The target was bL27, a protein of the large ribosomal subunit, from bacteria of the Parcubacteria group. Its site combined strands and loops, with lysine and arginine side chains around a small hydrophobic patch.

Target sequence: MAHRKAGGSTQLGRDSISKRLGVKIFGNQAVQKGQIIVRQRGTKYKPGKNVKRAEDDTLFAMQDGLVQFKAKKTLSFTGKLTKKTFVSVVEKNPKKSTTQKSAKKK

The starting design, a helical minibinder of 78 residues: DLLAEFRRYYREFFRLDDQGDEAAYRRLRRYFRRYVYDRFRAYFERYREENADDEDLVIMADQMLEWMDELDAEDDDQ

Predicted complex (target, then binder):
Amino acid sequence: MAHRKAGGSTQLGRDSISKRLGVKIFGNQAVQKGQIIVRQRGTKYKPGKNVKRAEDDTLFAMQDGLVQFKAKKTLSFTGKLTKKTFVSVVEKNPKKSTTQKSAKKK
Amino acid sequence: DLLAEFRRYYREFFRLDDQGDEAAYRRLRRYFRRYVYDRFRAYFERYREENADDEDLVIMADQMLEWMDELDAEDDDQ
Repeated sequence: MAHRKAGGSTQLGRDSISKRLGVKIFGNQAVQKGQIIVRQRGTKYKPGKNVKRAEDDTLFAMQDGLVQFKAKKTLSFTGKLTKKTFVSVVEKNPKKSTTQKSAKKK
Repeated sequence: DLLAEFRRYYREFFRLDDQGDEAAYRRLRRYFRRYVYDRFRAYFERYREENADDEDLVIMADQMLEWMDELDAEDDDQ
């Protein structure tokens, strides 16, 4: 029964109280490191590249980039093919490995 | 561009919900349902059909349609 309900939560910004679930950043949209991509209960969406799952099943970006949703068909425990959707963050800059240094202001 | 316009609405709903501003959220929801919901729904249903070969685009369209279903199912007395 009793979890601590002090009634003194001064702000409704707490994740578990009033926030609605769902996808917060859709595919092909830009995301910054630490931003929430999906709020969910359970693992409807699975973490892929550069995405981590928090203890409450929230998926958040591990780096800046573009959000990507990819479906994969996998066998369930019942033997049926089920579609699972993975959430990843991909980098926007495809090939800029050698000139990225602080002295590029010129 | 209807997709960019939809994304601006969606971000505003998220912002208001995150702030806990239920009055503003409900007001935006009423406006959205009255004035733009049907247009966006028709757009994403068509988008889904036109892009049926691309699973990534179908996933995006279904996410947006599902969100609109959930928004429409919310009642003013919640």

Helices 1 and 3 of the binder met the patch, made up of target V23, F26, Y45 and F69, while acidic binder residues paired with target K19, R20, K44 and K70. Every structure and outcome described here was computed, not measured. Each mutant was built on, and compared with, the best design so far, called the current lead. Swaps always refer to binder positions.

The first mutant was F14V+D56E. In helix 1, F14 had rested against target K24, and in helix 3, D56 had formed a salt bridge with target K70. What followed for predicted binding was a large enhancement, and this became the current lead. V14 still touched K24, and E56 touched K70 without the bridge. The pose shifted, and binder D18 lost its salt bridge to target K19. These contacts did not explain the gain, and neither swap could be credited alone.

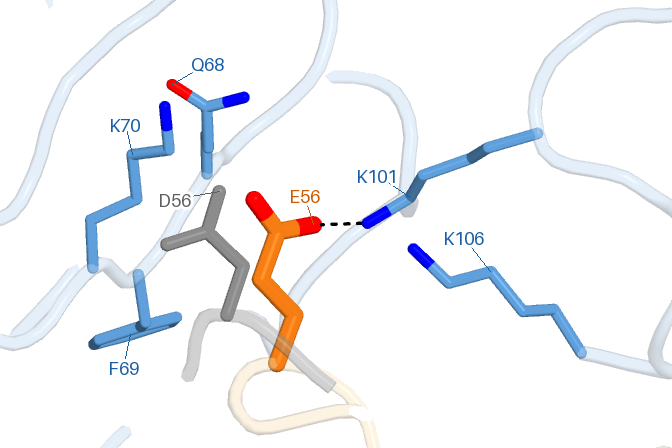
D56E is shown with target Q68, F69, K70, K101 and K106, the old side chain in gray, the new in orange and the target residues in blue. In every panel, a dashed line is a polar contact in that particular model; only those that persist from model to model count as bonds in the text.

D18H+Y47M altered a helix 1 residue that grazed target K19 and a helix 2 tyrosine hydrogen-bonded to the backbone of target K105. Prediction placed it below the current lead. H18 still only brushed K19, M47 found no lasting contact, and the binder moved. Methionine lacks tyrosine's hydroxyl, so the lost bond was a plausible cause, though the swaps were not separated.

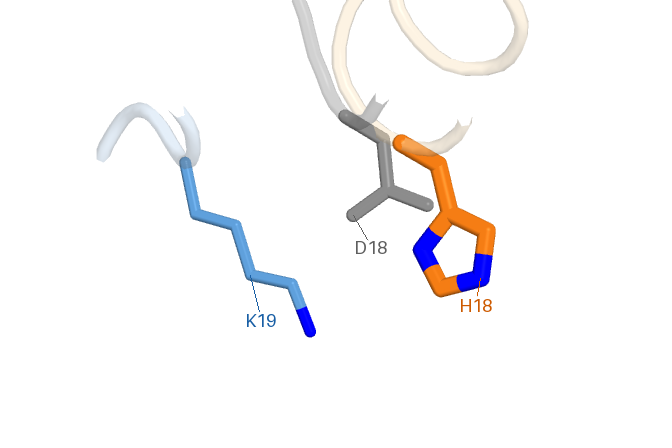
D18H is shown beside target K19.

L3E put an acid in place of a helix 1 leucine that lay against K106, the target's C-terminal residue. All told, this mutant was predicted to bind more weakly. E3 had no stable partner. In a shifted pose, binder D17 gained a salt bridge to target K24 and binder I59 reached target T85, while binder R7 and Y10 came away from target Q29 and K24, respectively. An opposite charge apparently could not replace leucine's packing.

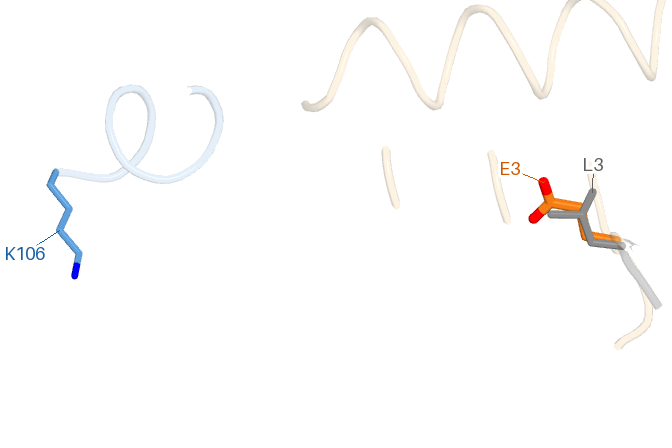
L3E is shown with target K106.

E55D shortened a helix 3 acid that formed a salt bridge with target K83. The complex was expected to form about as readily, and the swap was not kept. D55 made no regular target contact, while binder Y25 gained a hydrogen bond to target R20. Either the bridge was worth little or the new bond offset its loss.

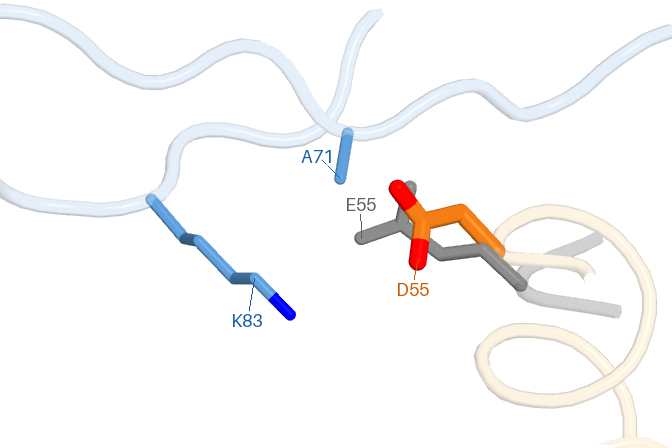
E55D is shown with target A71 and K83.

Y47L replaced the tyrosine bonded to the backbone of target K105, this time with no accompanying swap. The modelled association seemed to deteriorate. L47 had no persistent contact, and the pose changed. Both mutants lacking this tyrosine fell behind, suggesting that its hydroxyl or ring helped position the binder.

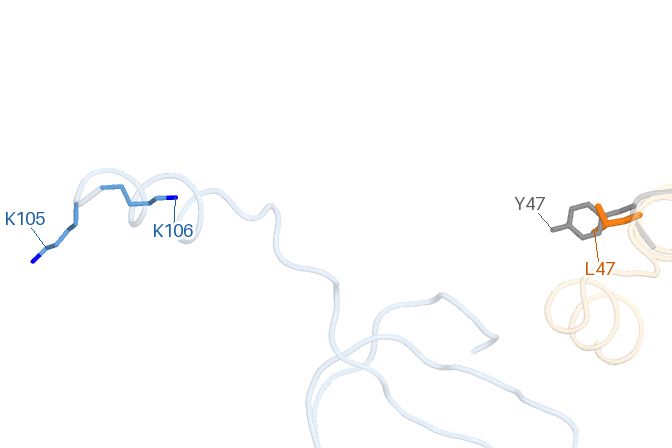
Y47L is shown with target K105 and K106.

Q19E+Q63A changed two glutamines. Q19 in helix 1 had no regular partner, whereas Q63 in helix 3 sat against target V23, F26 and F69 and hydrogen-bonded to target Y45. The predicted result was a severe impairment of binding. The binder could not be placed reliably, leaving no new contacts to interpret. Trimming the well-connected Q63 was the likelier cause, although Q19E could not be excluded.

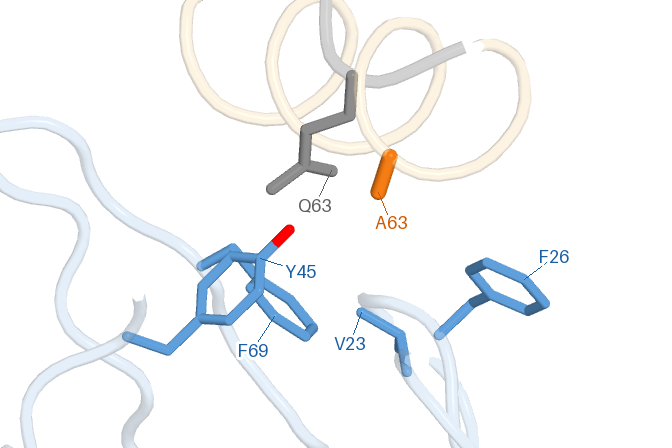
Q63A is shown among target V23, F26, Y45 and F69.

L3K+Q63G exchanged the leucine on target K106 and removed the side chain of the same glutamine on the hydrophobic patch. The calculation put this mutant far below the current lead, again without a trustworthy pose. Glycine offers none of glutamine's side-chain contacts and tends to destabilize helices. Position 63 was the common factor with the previous mutant, but losing L3 may also have hurt.

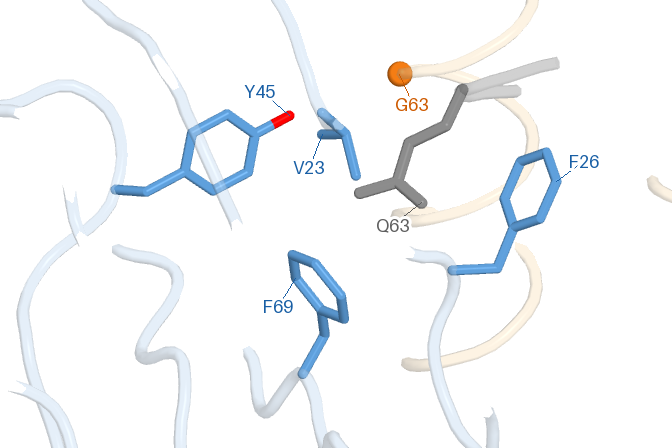
Q63G is shown among target V23, F26, Y45 and F69.

R7L replaced a helix 1 arginine that leaned on target Q29. Overall, the mutant was predicted to bind more strongly, and R7L joined F14V+D56E in the current lead. The pose adjusted, with L7 keeping Q29 and also reaching target F26. Leucine probably suited the aromatic ring, and shedding a positive charge may have helped against so basic a target.

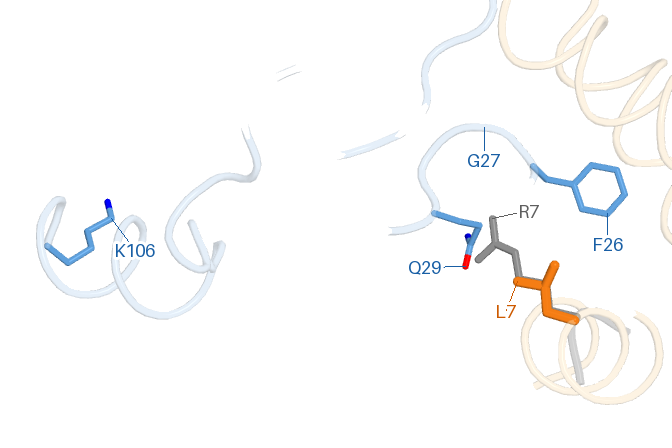
R7L is shown with target F26, G27, Q29 and K106.

One helical turn along, Y10H changed a tyrosine that hydrogen-bonded to the backbone of target V23 and lay against target K24 and F26. The complex was expected to form more readily, so this swap was carried forward too. H10 kept all three contacts. Elsewhere, binder E55 settled against target A71, and binder I59 left target F69. The smaller ring may have fitted better while still supplying the hydrogen bond, but the contacts gave no firm explanation.

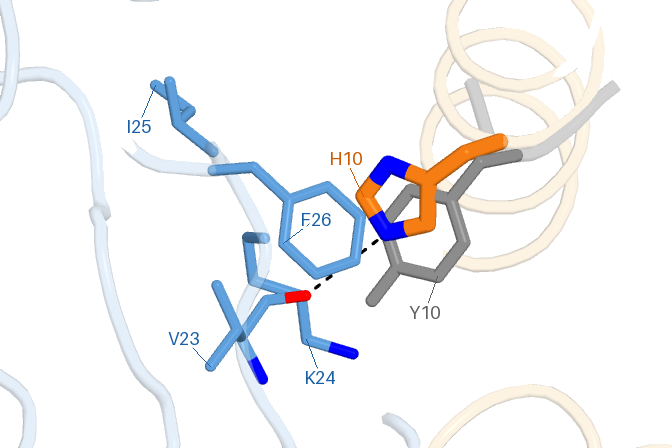
Y10H is shown with target V23, K24, I25 and F26.

E55F put an aromatic ring where glutamate had touched target A71 and paired with target K83. In the model, association appeared to weaken. F55 lay against target K73 and K83, with neither the salt bridge nor the A71 contact. Since aspartate had earlier been tolerated without a bridge, a negative charge near these lysines may have mattered more than one particular pairing.

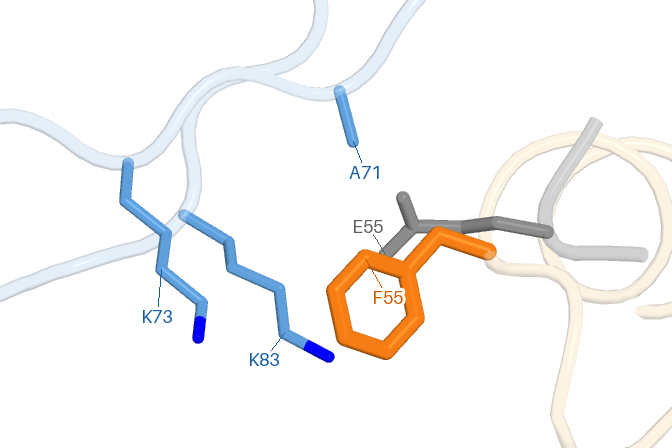
E55F is shown with target A71, K73 and K83.

Y25D replaced a helix 2 tyrosine that both lay against target R20 and hydrogen-bonded to it. The consequence was impaired predicted binding. D25 formed a salt bridge with R20, but binder D17 and E22 both lost theirs, and binder L7 left target Q29. The added acid seemed to compete for an arginine that already had partners, while giving up the ring's packing.

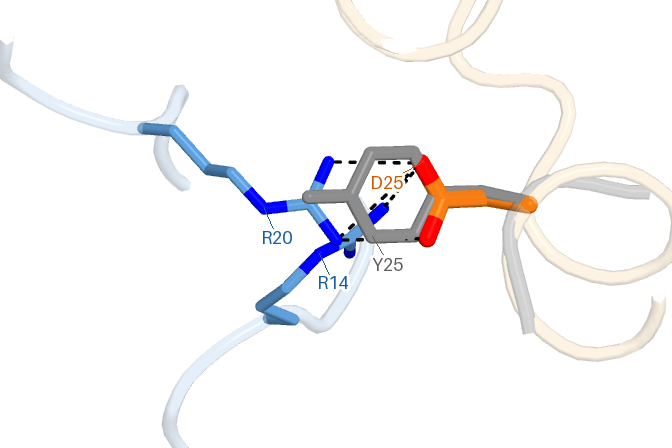
Y25D is shown with target R14 and R20, with the old binder laid onto the new pose.

I59L moved the branch point of a helix 3 side chain in contact with target K70 and A71. Prediction ranked it level with the current lead, which stayed unchanged. L59 touched target F69 and K70, and binder E55 also came off A71. This looked like an even trade between similar hydrophobic contacts.

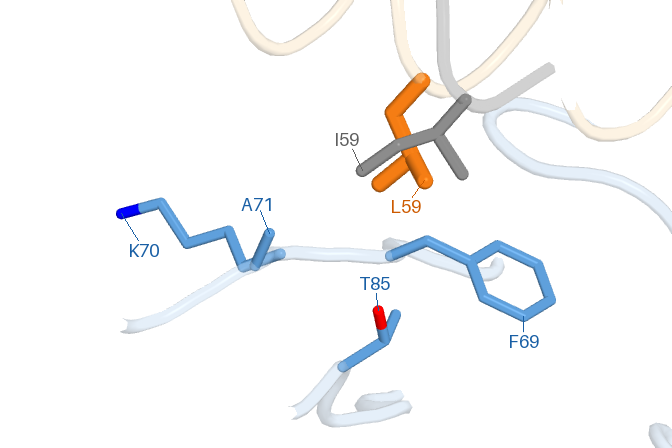
I59L is shown with target F69, K70, A71 and T85.

D17Y changed a helix 1 aspartate that nestled against target K19 and R20, holding R20 by both a salt bridge and a backbone hydrogen bond. In sum, the mutant was predicted to bind far more weakly. Y17 bonded to the backbones of target I17 and R20 and touched target S18 and R20. However, the pose shifted, and R20 lost its bridge to binder E22, its packing with binder Y25 and its proximity to binder R29. The bulky, neutral ring probably disrupted the whole arrangement around the arginine.

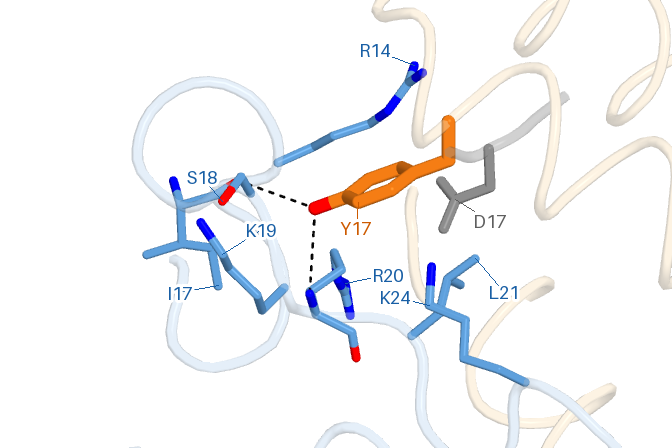
D17Y is shown with target R14, I17, S18, K19, R20, L21 and K24.

E66Q neutralized a helix 3 glutamate paired with target K44. The computed association seemed to hold, and the swap was not adopted. Q66 had no lasting target contact, which suggested that the salt bridge had contributed little, as is common for charge pairs on protein surfaces.

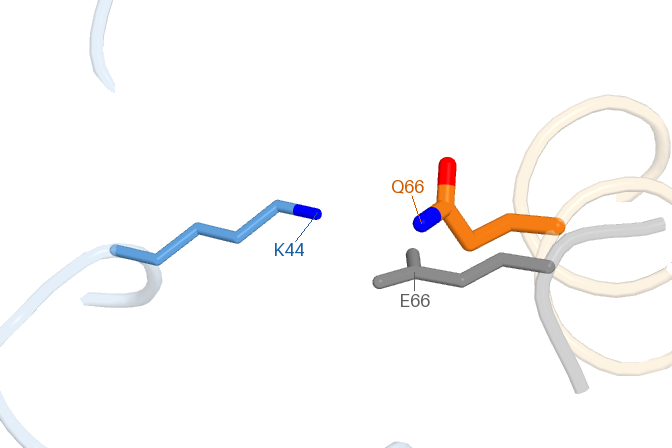
E66Q is shown beside target K44.

Q63Y enlarged the glutamine that touched target V23, F26, Y45 and F69 and hydrogen-bonded to Y45. A large impairment of predicted binding followed. Y63 kept the three aromatic neighbors but lost V23 and the hydrogen bond. This single swap showed that position 63 mattered in its own right. Together with the alanine and glycine mutants, it suggested that the patch needed glutamine's particular reach and polar tip.

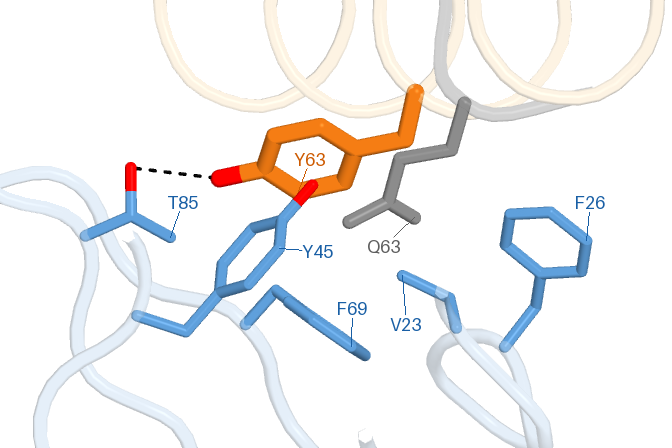
Q63Y is shown among target V23, F26, Y45, F69 and T85.

E74L replaced a loop glutamate that formed a salt bridge with target R20. The calculation placed it below the current lead. L74 only skimmed R20, binder R29 no longer sat near that arginine, and binder E55 left target A71. The likeliest cost was the lost charge pair, which leucine could not supply.

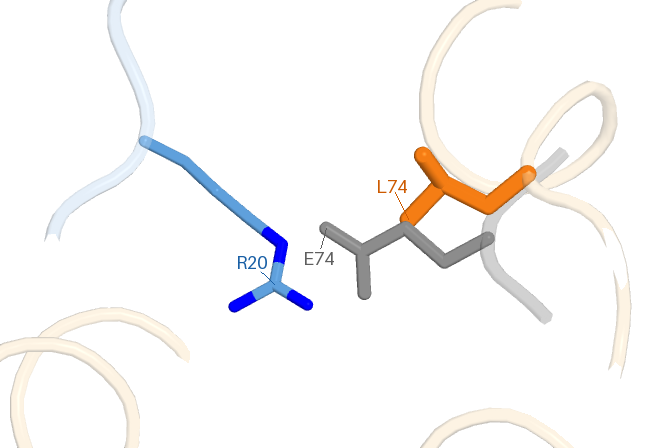
E74L is shown beside target R20.

Y25W offered a larger ring in place of the tyrosine that packed against and hydrogen-bonded to target R20. On balance, the mutant was predicted to bind about the same, and Y25 stayed. W25 kept the packing without the bond, and binder R29 was no longer close to R20. Set beside Y25D, this suggested that aromatic surface mattered more here than the hydroxyl.

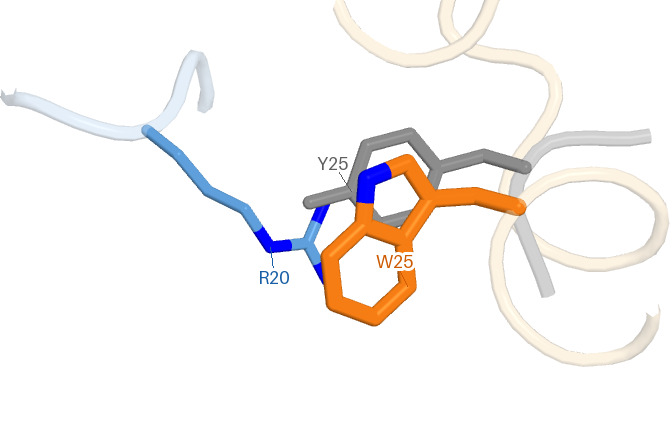
Y25W is shown beside target R20.

E22D shortened the helix 2 acid paired with target R20. The complex was expected to form about as readily, and the current lead stood. D22 had no stable partner, while binder I59 regained target F69 and binder E55 left target A71. This bridge appeared dispensable, perhaps because R20 retained other acidic partners.

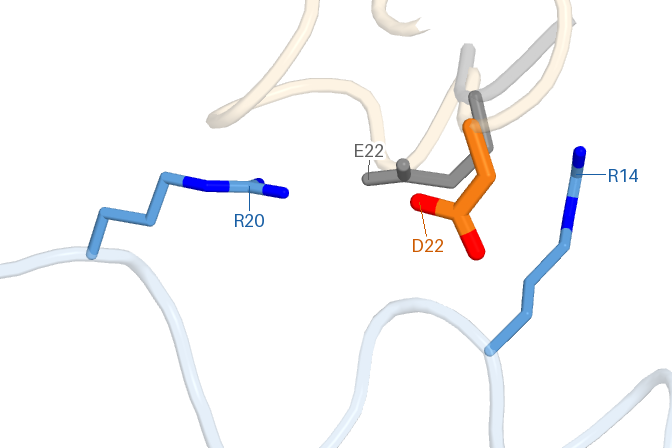
E22D is shown with target R14 and R20.

F6W+E55K enlarged a helix 1 ring resting on target F26 and reversed the charge of the glutamate that touched target A71 and paired with target K83. The modelled association seemed to deteriorate sharply. W6 still met F26, while K55 brought a positive charge close to K83. Repulsion would fit the other results at position 55, but the bulkier tryptophan was never tested alone and may have contributed.

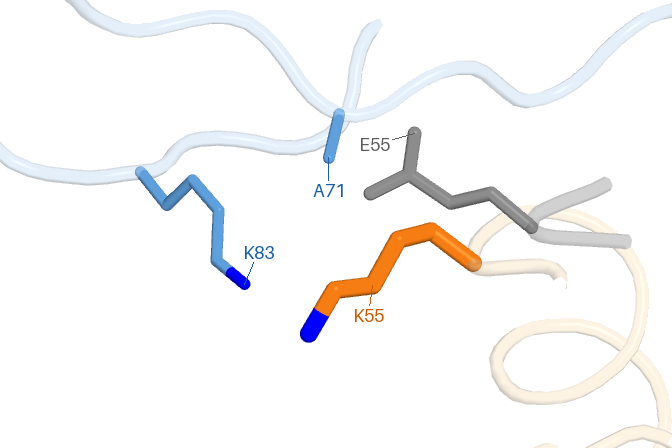
E55K is shown with target A71 and K83.

The best design overall was R7L+Y10H+F14V+D56E. It was predicted to bind far better than the starting design, and its interface was modelled with confidence.

Its sequence: DLLAEFLRYHREFVRLDDQGDEAAYRRLRRYFRRYVYDRFRAYFERYREENADDEELVIMADQMLEWMDELDAEDDDQ

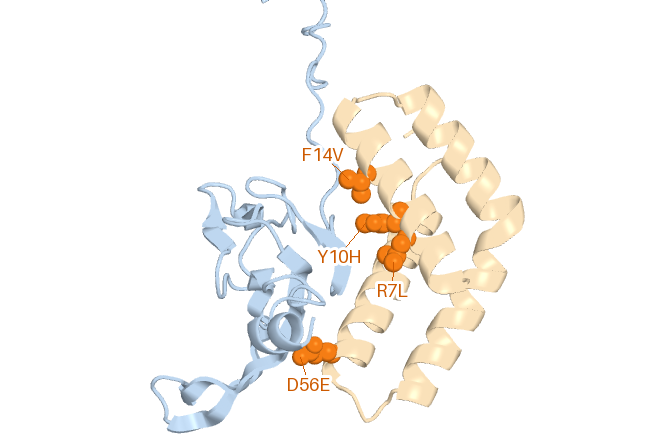
The whole final complex is shown with the target in pale blue, the binder in pale orange and the side chains that differ from the start as orange spheres.

The predictions favored a binder that held two parts of this target. At the hydrophobic patch, they favored glutamine at binder position 63, packed against the patch and hydrogen-bonded to target Y45. Every mutant that replaced it fared far worse. Binder F6, L7, H10 and M64 also gathered around target F26, with leucine preferred over arginine at 7 and histidine over tyrosine at 10, where the bond to the backbone of target V23 was retained. At target R20, the predictions favored a small acid at binder position 17, an aromatic ring at 25 and an acid at 74.

Elsewhere on the binder, they favored an acid of either length at 55 and accepted isoleucine or leucine at 59. V14 and E56 were supported only as a pair. Replacing L3 or Y47 was unfavorable when tried, although neither contacted the target in the final model. The changes to avoid were shrinking or enlarging Q63, putting a bulky neutral ring at 17, trading the ring at 25 for another acid, and giving up the negative charge at 55 or 74. Basic as the target was, salt bridges alone were a poor guide to predicted binding: those from binder E22 and E66 could each be lost with little effect.